User: A phenylalanine in the target's C-terminal tail stands out at this site. The target is YjhB, a NUDIX-family ADP-ribose pyrophosphatase from Micrococcales.

Target sequence: MPLSEYVSAIRSLIGSQLLILPGVTAVIIDGAGRYLLARHVAGDRWGFVGGGIEPLEDPRAALLREVTEELGLTIDILAVVDSYGGADLTNEYPNGDVVSYVTTAYICRLAEGPPVIEAGELSDVGWFWPVEIKELHRFEWIDRVIDDTESSLNGFELAR

Starting 64-residue minibinder: MKIRISVKDFFNDDFAPLLSPEELEEARELLREERASANSKQRALIEFMLDVIEEAIAERRRRR

Predicted complex (target, then binder):
């Protein structure tokens, strides 16, 4: 996995020590109410598509870039879910590097096309109902994201 | 008349086009009313729904 020039420079100074990075997470939902998850090569677990914000990059631009790079898709970003971080978003890469993300999750929908998996970070992609996600080998923090998203989407109904 | 709309309906591209002109106008009215007191997250979702409704209304007017 290629590191950005910025992250590479930091790594040359700190080695594999814990590095806290800002990130973005795409909570993509289809017309049936299913969530798009991807199977991450690292750890062989299902989770959301996302990644790090590059220096000086706007978070929404980062999200669009990550989704395009990983899936070949264009998305519409609708709203923020929340921010997430801490031990549950801390991962060790095969080379020993340790990264902890603080990520902003966004509610999204696809603007076009079925997903196309980019080699490297993801091994599979699928659409899942929330109840199905409970059965997946998955990153545990996504459960909170899904709960928070469901609360946002179900938090109001309009009736006359 | 009761119309019931949820944010999830708008993720389905077929939802708004299947509404009658009267239902589209009613939905727009309800969404504008809700927007007035919405917090920032609710407002973002309402704006998304309004964009879909407004486009559906505009599409019907353009098909003359």
């Amino acid at each position: 996995m290629p590191l950005s020039e910025y992250v590479s420079a930091i790594r040359s100074l700190i080695g594999s020590q814990l590095l806290i990075l800002p990130g973005v997470t795409a909570v993509i939902i289809d017309g049936a109410g299913r969530y798009l998850l991807a199977r991450h090569v690292a750890g062989d677990r299902w989770g959301f598509v996302g990644g790090g914000i590059e220096p000086l990059e706007d978070p929404r631009a980062a999200l669009l870039r990550e989704v395009t790079e990983e899936l070949g898709l264009t998305i519409d970003i609708l709203a923020v879910v929340d921010s997430y971080g801490g031990a549950d978003l801390t991962n060790e890469y095969p080379n020993g590097d340790v990264v902890s993300y603080v990520t902003t999750a966004y509610i999204c929908r696809l603007a076009e096309g079925p997903p196309v998996i980019e080699a490297g970070e993801l091994s599979d992609v699928g659409w899942f109902w929330p109840v199905e996600i409970k059965e997946l080998h998955r990153f545990e923090w996504i459960d909170r994201v899904i709960d928070d998203t469901e609360s946002s989407l179900n938090g109001f109904e309009l009736a006359r | 008349m009761k119309i019931r709309i949820s944010v999830k309906d708008f993720f389905n591209d077929d939802f708004a086009p299947l509404l009658s002109p009267e239902e589209l106008e009613e939905a727009r009215e309800l969404l504008r009313e809700e927007r007035a007191s919405a917090n920032s997250k609710q407002r973002a979702l309402i704006e998304f729904m309004l964009d879909v409704i407004e486009e559906a209304i505009a599409e019907r007017r353009r098909r003359r």

How do they meet?

Model: All structures and binding outcomes here are computed predictions, not measurements. That phenylalanine, target F156, touches binder V7, Q42, I46 and M49, while binder F11, A44, L45 and F48 rest on the target's strands. Each round mutates the template, meaning the best binder so far.

User: What's the verdict on L31H/A44L?

Model: Unfavourable, with much weaker predicted binding. In the template, L31 lies against target L158 and A44 against target A79. The variant has no reliable placement, so polarity at 31 and crowding at 44 are only possible explanations.

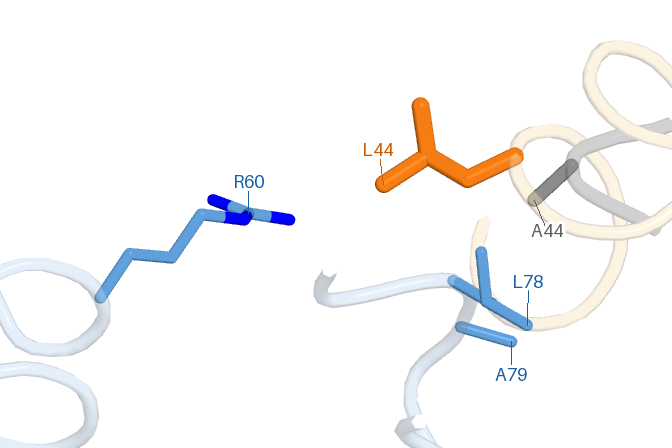
Binder A44L, with the old side chain gray and the new one orange, beside target R60, L78 and A79 in blue. The close-ups each come from a single predicted structure, whose polar contacts are dashed; the text goes by what most predictions agree on, which may be fewer bonds.

User: Is it correct that K2R/L45P outperforms the template?

Model: No, it is predicted to underperform badly. K2 only grazes target R160, whereas L45 sits on target A79. No dependable complex emerges, plausibly because proline distorts binder helix 4.

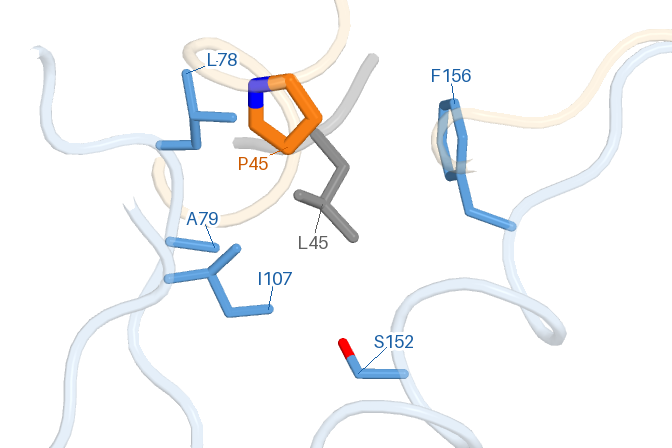
Binder L45P with target L78, A79 and F156.

User: Would L30T/L31V lose grip on the target?

Model: Yes, its modelled grip loosens. Binder residue 30 shifts from target A159 and R160 to L158, which the shorter V31 no longer holds. Together, these smaller side chains may cover the tail less well.

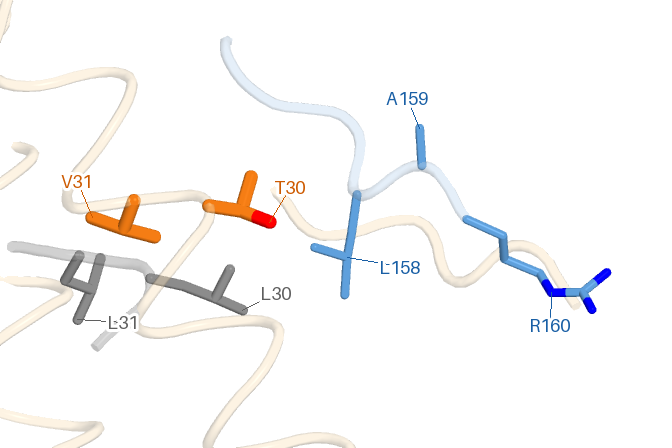
Binder L30T/L31V with target L158, A159 and R160.

User: Would skipping F10P/L45E mean missing a better binder?

Model: No, predicted binding declines sharply. F10 originally just brushes target R109, and L45 meets target A79. The variant cannot be placed with confidence; proline in helix 1 or a charge on a nonpolar surface could be responsible.

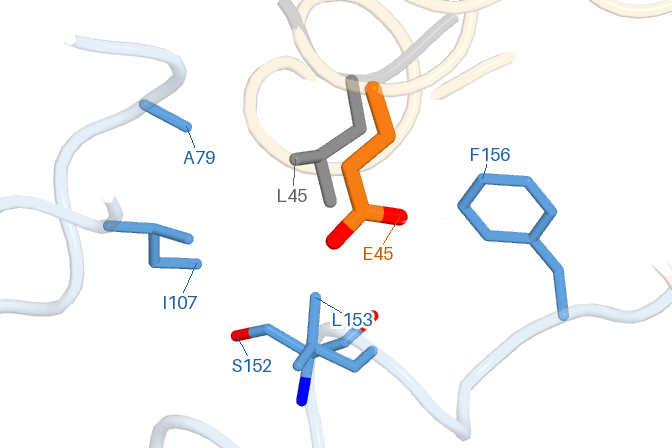
Binder L45E, overlaid on the template's pose, with target A79, I107 and F156.

User: Weaker or stronger with I5P/E29L?

Model: Neither, by prediction. P5 still touches target L158 but, lacking an amide hydrogen, loses the backbone hydrogen bond. L29 gives up the salt bridge to target R160. Neither link seems essential here, and the template stays.

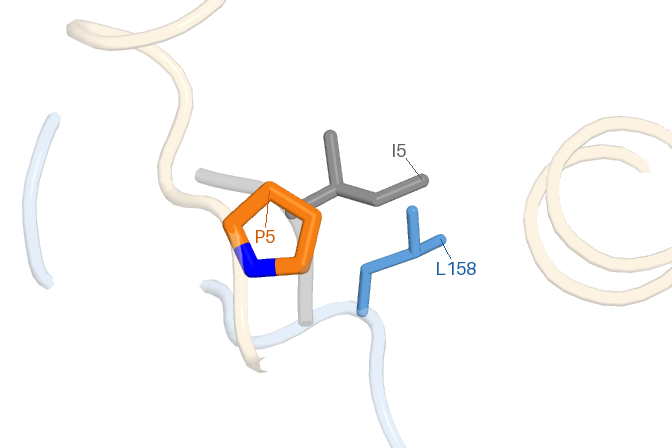
Binder I5P with target L158.

User: Imagine the template with only I5K/F11Y changed. How would affinity compare?

Model: Predicted affinity is far lower. I5 normally rests on target L158, and F11 nestles among target I29, L78, I107 and R109. Both mutations bring polar groups to largely greasy contacts, a possible cause, although the variant's position is unresolved.

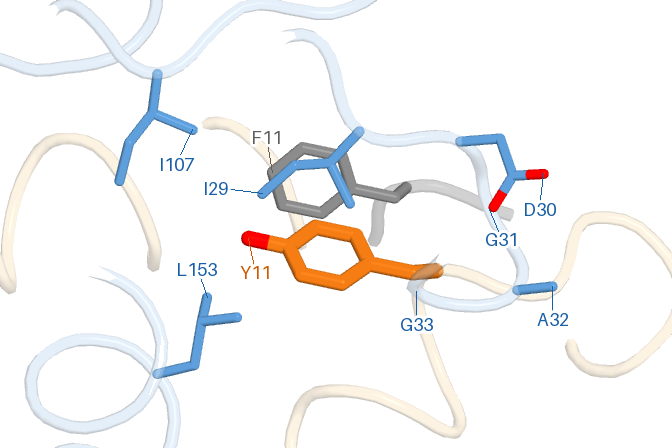
Binder F11Y with target I29, I107 and L153.

User: What's the verdict on D13P/A44P?

Model: Favourable: predicted binding improves, and this becomes the template. Binder residue 13 trades a salt bridge with target R109 for packing on target E112, while P44 stays on target A79. Binder V7 and F10 gain backbone hydrogen bonds to target F156 and R109 respectively, though binder K8 and K41 lose polar links. Prolines may steady the loop and the first turn of helix 4, but neither can be credited alone.

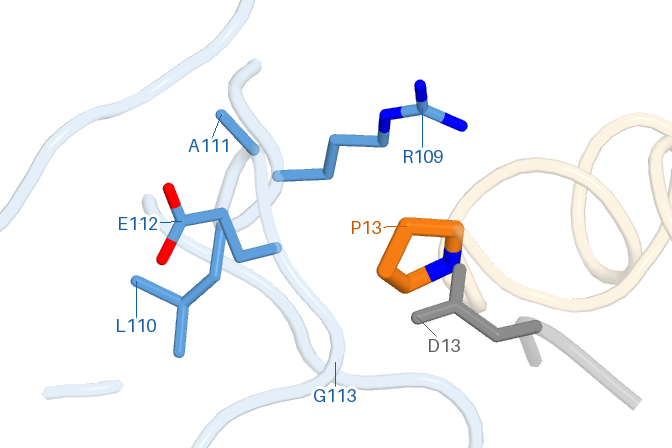
Binder D13P with target R109, A111 and E112.

User: Is it correct that F10K/P13V outperforms this template?

Model: No, it is predicted to do far worse. The template's F10 bonds to target R109 and its P13 touches target E112, but the variant finds no convincing arrangement. Losing an aromatic ring or loosening the loop might explain that.

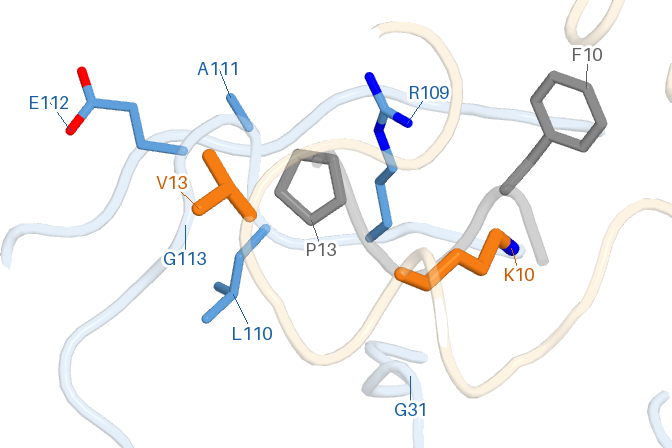
Binder F10K/P13V, overlaid on the template's pose, with target R109, A111 and E112.

User: Would F11I/E34I lose grip?

Model: Yes, its expected grip loosens. I11 keeps target I29 and L78 and adds D30, but loses I107, C108, R109 and L153. I34 reaches target F156 as well as L158. The smaller, branched I11 probably fills the ring's pocket incompletely.

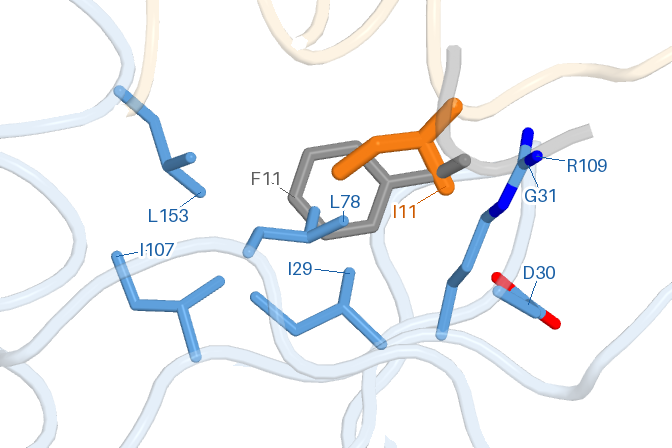
Binder F11I with target I29, L78, I107 and L153.

User: Would leaving out E34V/F48Y mean missing a better binder?

Model: No, computed binding declines. V34 still meets target L158. Y48 gains a hydrogen bond to target R109 but leaves target D76 and I77, and binder V7 and F10 lose their backbone bonds. The new bond may not repay those losses.

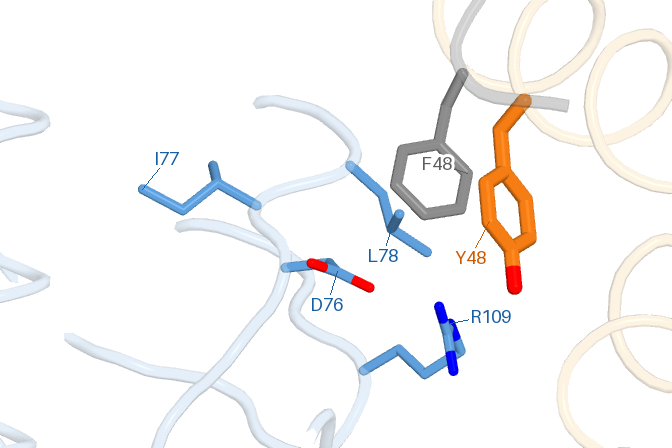
Binder F48Y with target D76, I77, L78 and R109.

User: Weaker or stronger with E33K/E34A?

Model: Neither in the prediction, so the template stands. Binder residue 33 loses its salt bridge to target R160, and residue 34 lets go of target L158, suggesting both contacts are dispensable.

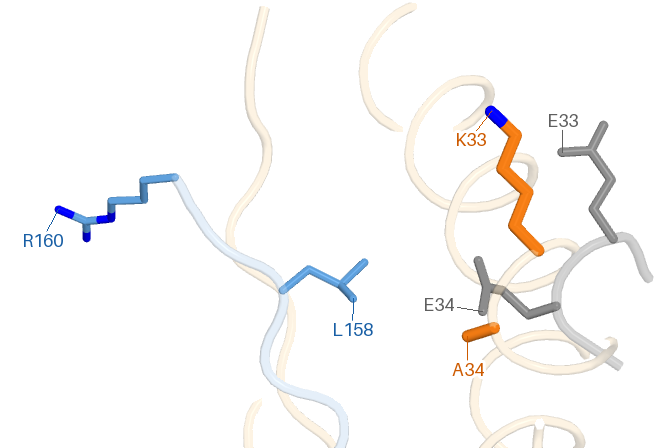
Binder E33K/E34A with target L158 and R160.

User: Imagine a version differing only by E34K/L45M. How would affinity compare?

Model: Modelled affinity is much lower. K34 adds target F156 to its L158 contact. M45 keeps target L78 but exchanges A79 and F156 for I107, while binder I3 and F10 lose backbone bonds. Branched leucine may bridge strand and tail better, though the lysine could also matter.

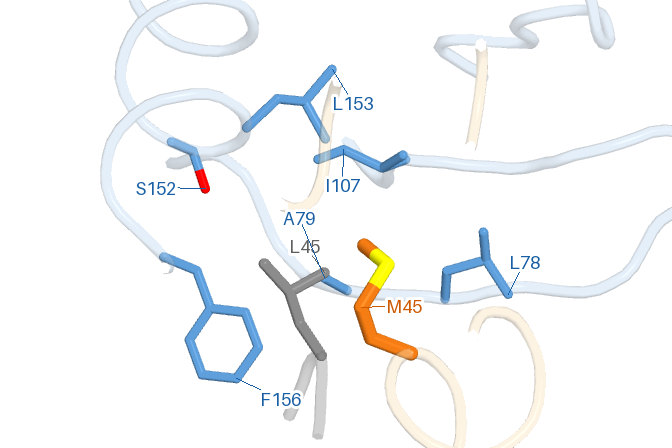
Binder L45M with target L78, A79, I107 and F156.

User: What's the verdict on E33T/I46V?

Model: Neutral: predicted binding is about unchanged, and neither mutation is kept. T33 drops the salt bridge to target R160, while the smaller V46 still reaches target F156. Backbone bonds from binder I3 and V7 disappear without evident cost.

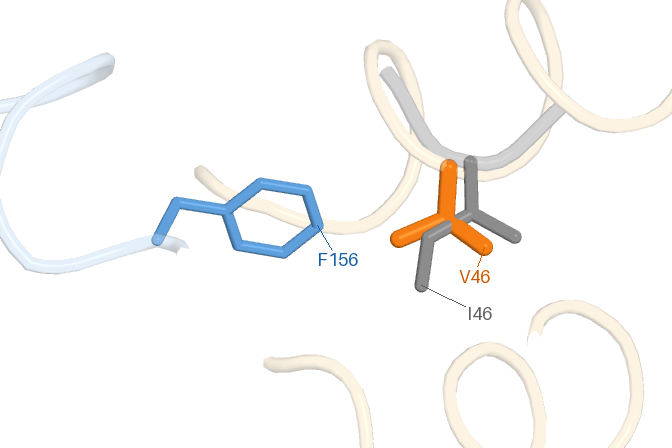
Binder I46V with target F156.

User: Is it correct that V7F/F10M outperforms the template?

Model: No, predicted performance is on par, so the template remains. F7 keeps target L153 and the backbone bond to target F156, but stops packing on that ring. M10 picks up the ring and retains the bond to target R109, so the changes may offset each other.

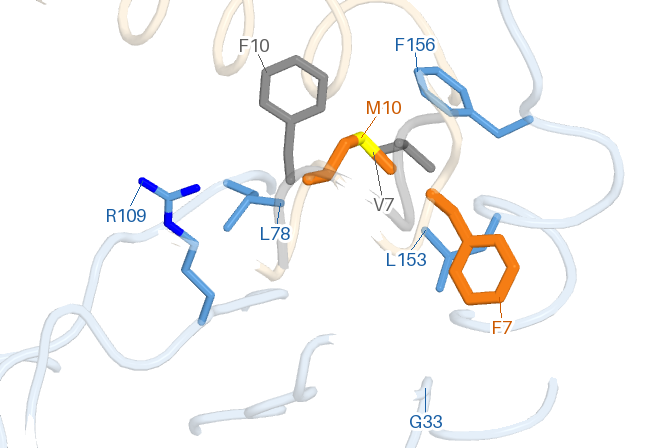
Binder V7F/F10M with target R109, L153 and F156.

User: Would I5F/F48N lose grip?

Model: Yes, its predicted grip loosens greatly. F5 packs against target L158 but loses the backbone bond there. N48 retains only target L78, giving up D76, I77 and R109. A small amide probably cannot replace the broad ring, though other links to the tail vanish too.

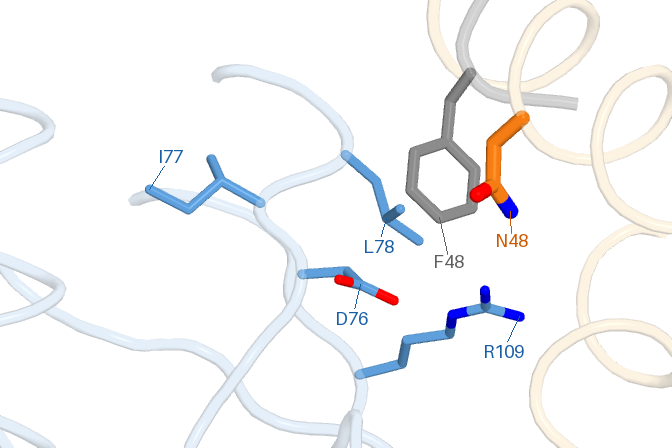
Binder F48N with target D76, I77, L78 and R109.

User: Would passing over S6V/M49Q mean missing a better binder?

Model: No, expected binding falls steeply. In the template, S6 only skims target F156 and E157, whereas M49 leans on F156. A polar glutamine may suit that ring poorly, but without a trustworthy complex the cause stays open.

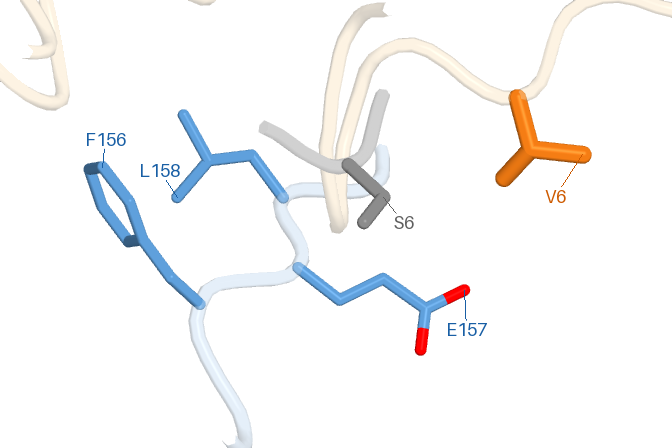
Binder S6V, overlaid on the template's pose, with target F156, E157 and L158.

User: Weaker or stronger with K8L/S37R?

Model: Stronger by prediction, making this the template. K8 hardly reaches target G31 and G33, whereas L8 settles on G33, where the absence of a side chain may let leucine approach closely. Binder residue 37 has no lasting contact before or after. Binder Q42 gains a hydrogen bond to the backbone of target G155, while binder R4, I5 and V7 lose polar links to the tail. These contacts don't fully explain the gain or show which mutation supplies it.

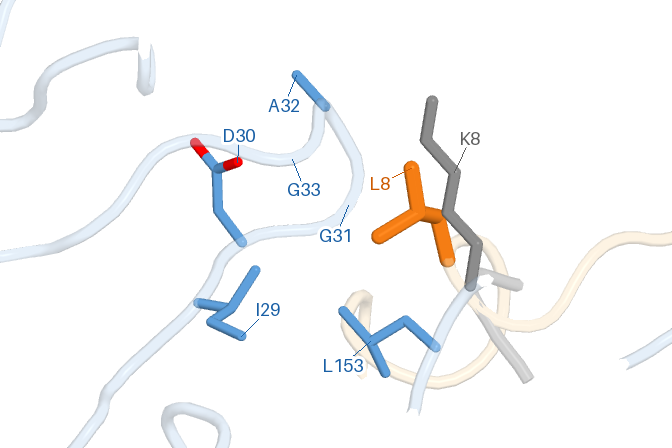
Binder K8L with target G31, G33 and L153.

User: Which design is best overall?

Model: The one carrying K8L/D13P/S37R/A44P, which has a confidently modelled interface and is predicted to bind far better than the start.

Final sequence: MKIRISVLDFFNPDFAPLLSPEELEEARELLREERARANSKQRPLIEFMLDVIEEAIAERRRRR

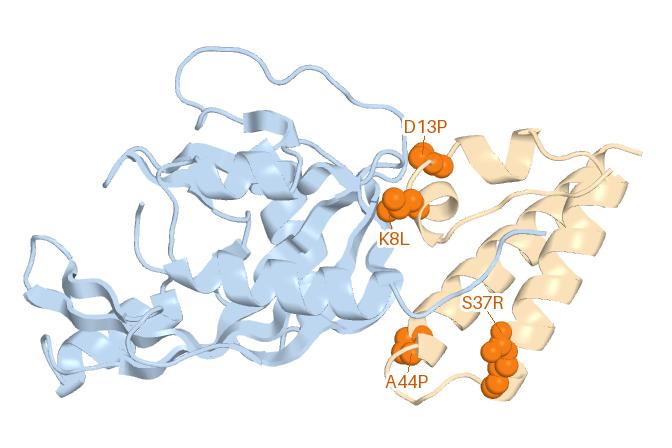
The final complex, with the target pale blue, the binder pale orange and the side chains of K8L/D13P/S37R/A44P as orange spheres.

User: What does this target want from a binder?

Model: The predictions favour a nonpolar face spanning its strands and tail. That means phenylalanine at binder 11, among target I29, L78, I107 and L153; phenylalanine at 48, across target D76 to L78 and R109; and leucine at 45, between target A79 and F156. Binder I5, L31 and M49 add nonpolar cover for target L158. Prolines at 13 and 44 are favoured as a pair, as is L8 with R37.

Salt bridges to target R160 look optional, and binder positions 7, 10 and 46 accept some nonpolar replacements. Because mutations come in pairs, individual blame is an inference. Still, the predictions argue against shrinking or hydroxylating binder F11 or F48, replacing L45, or putting polar side chains at 31 or 49.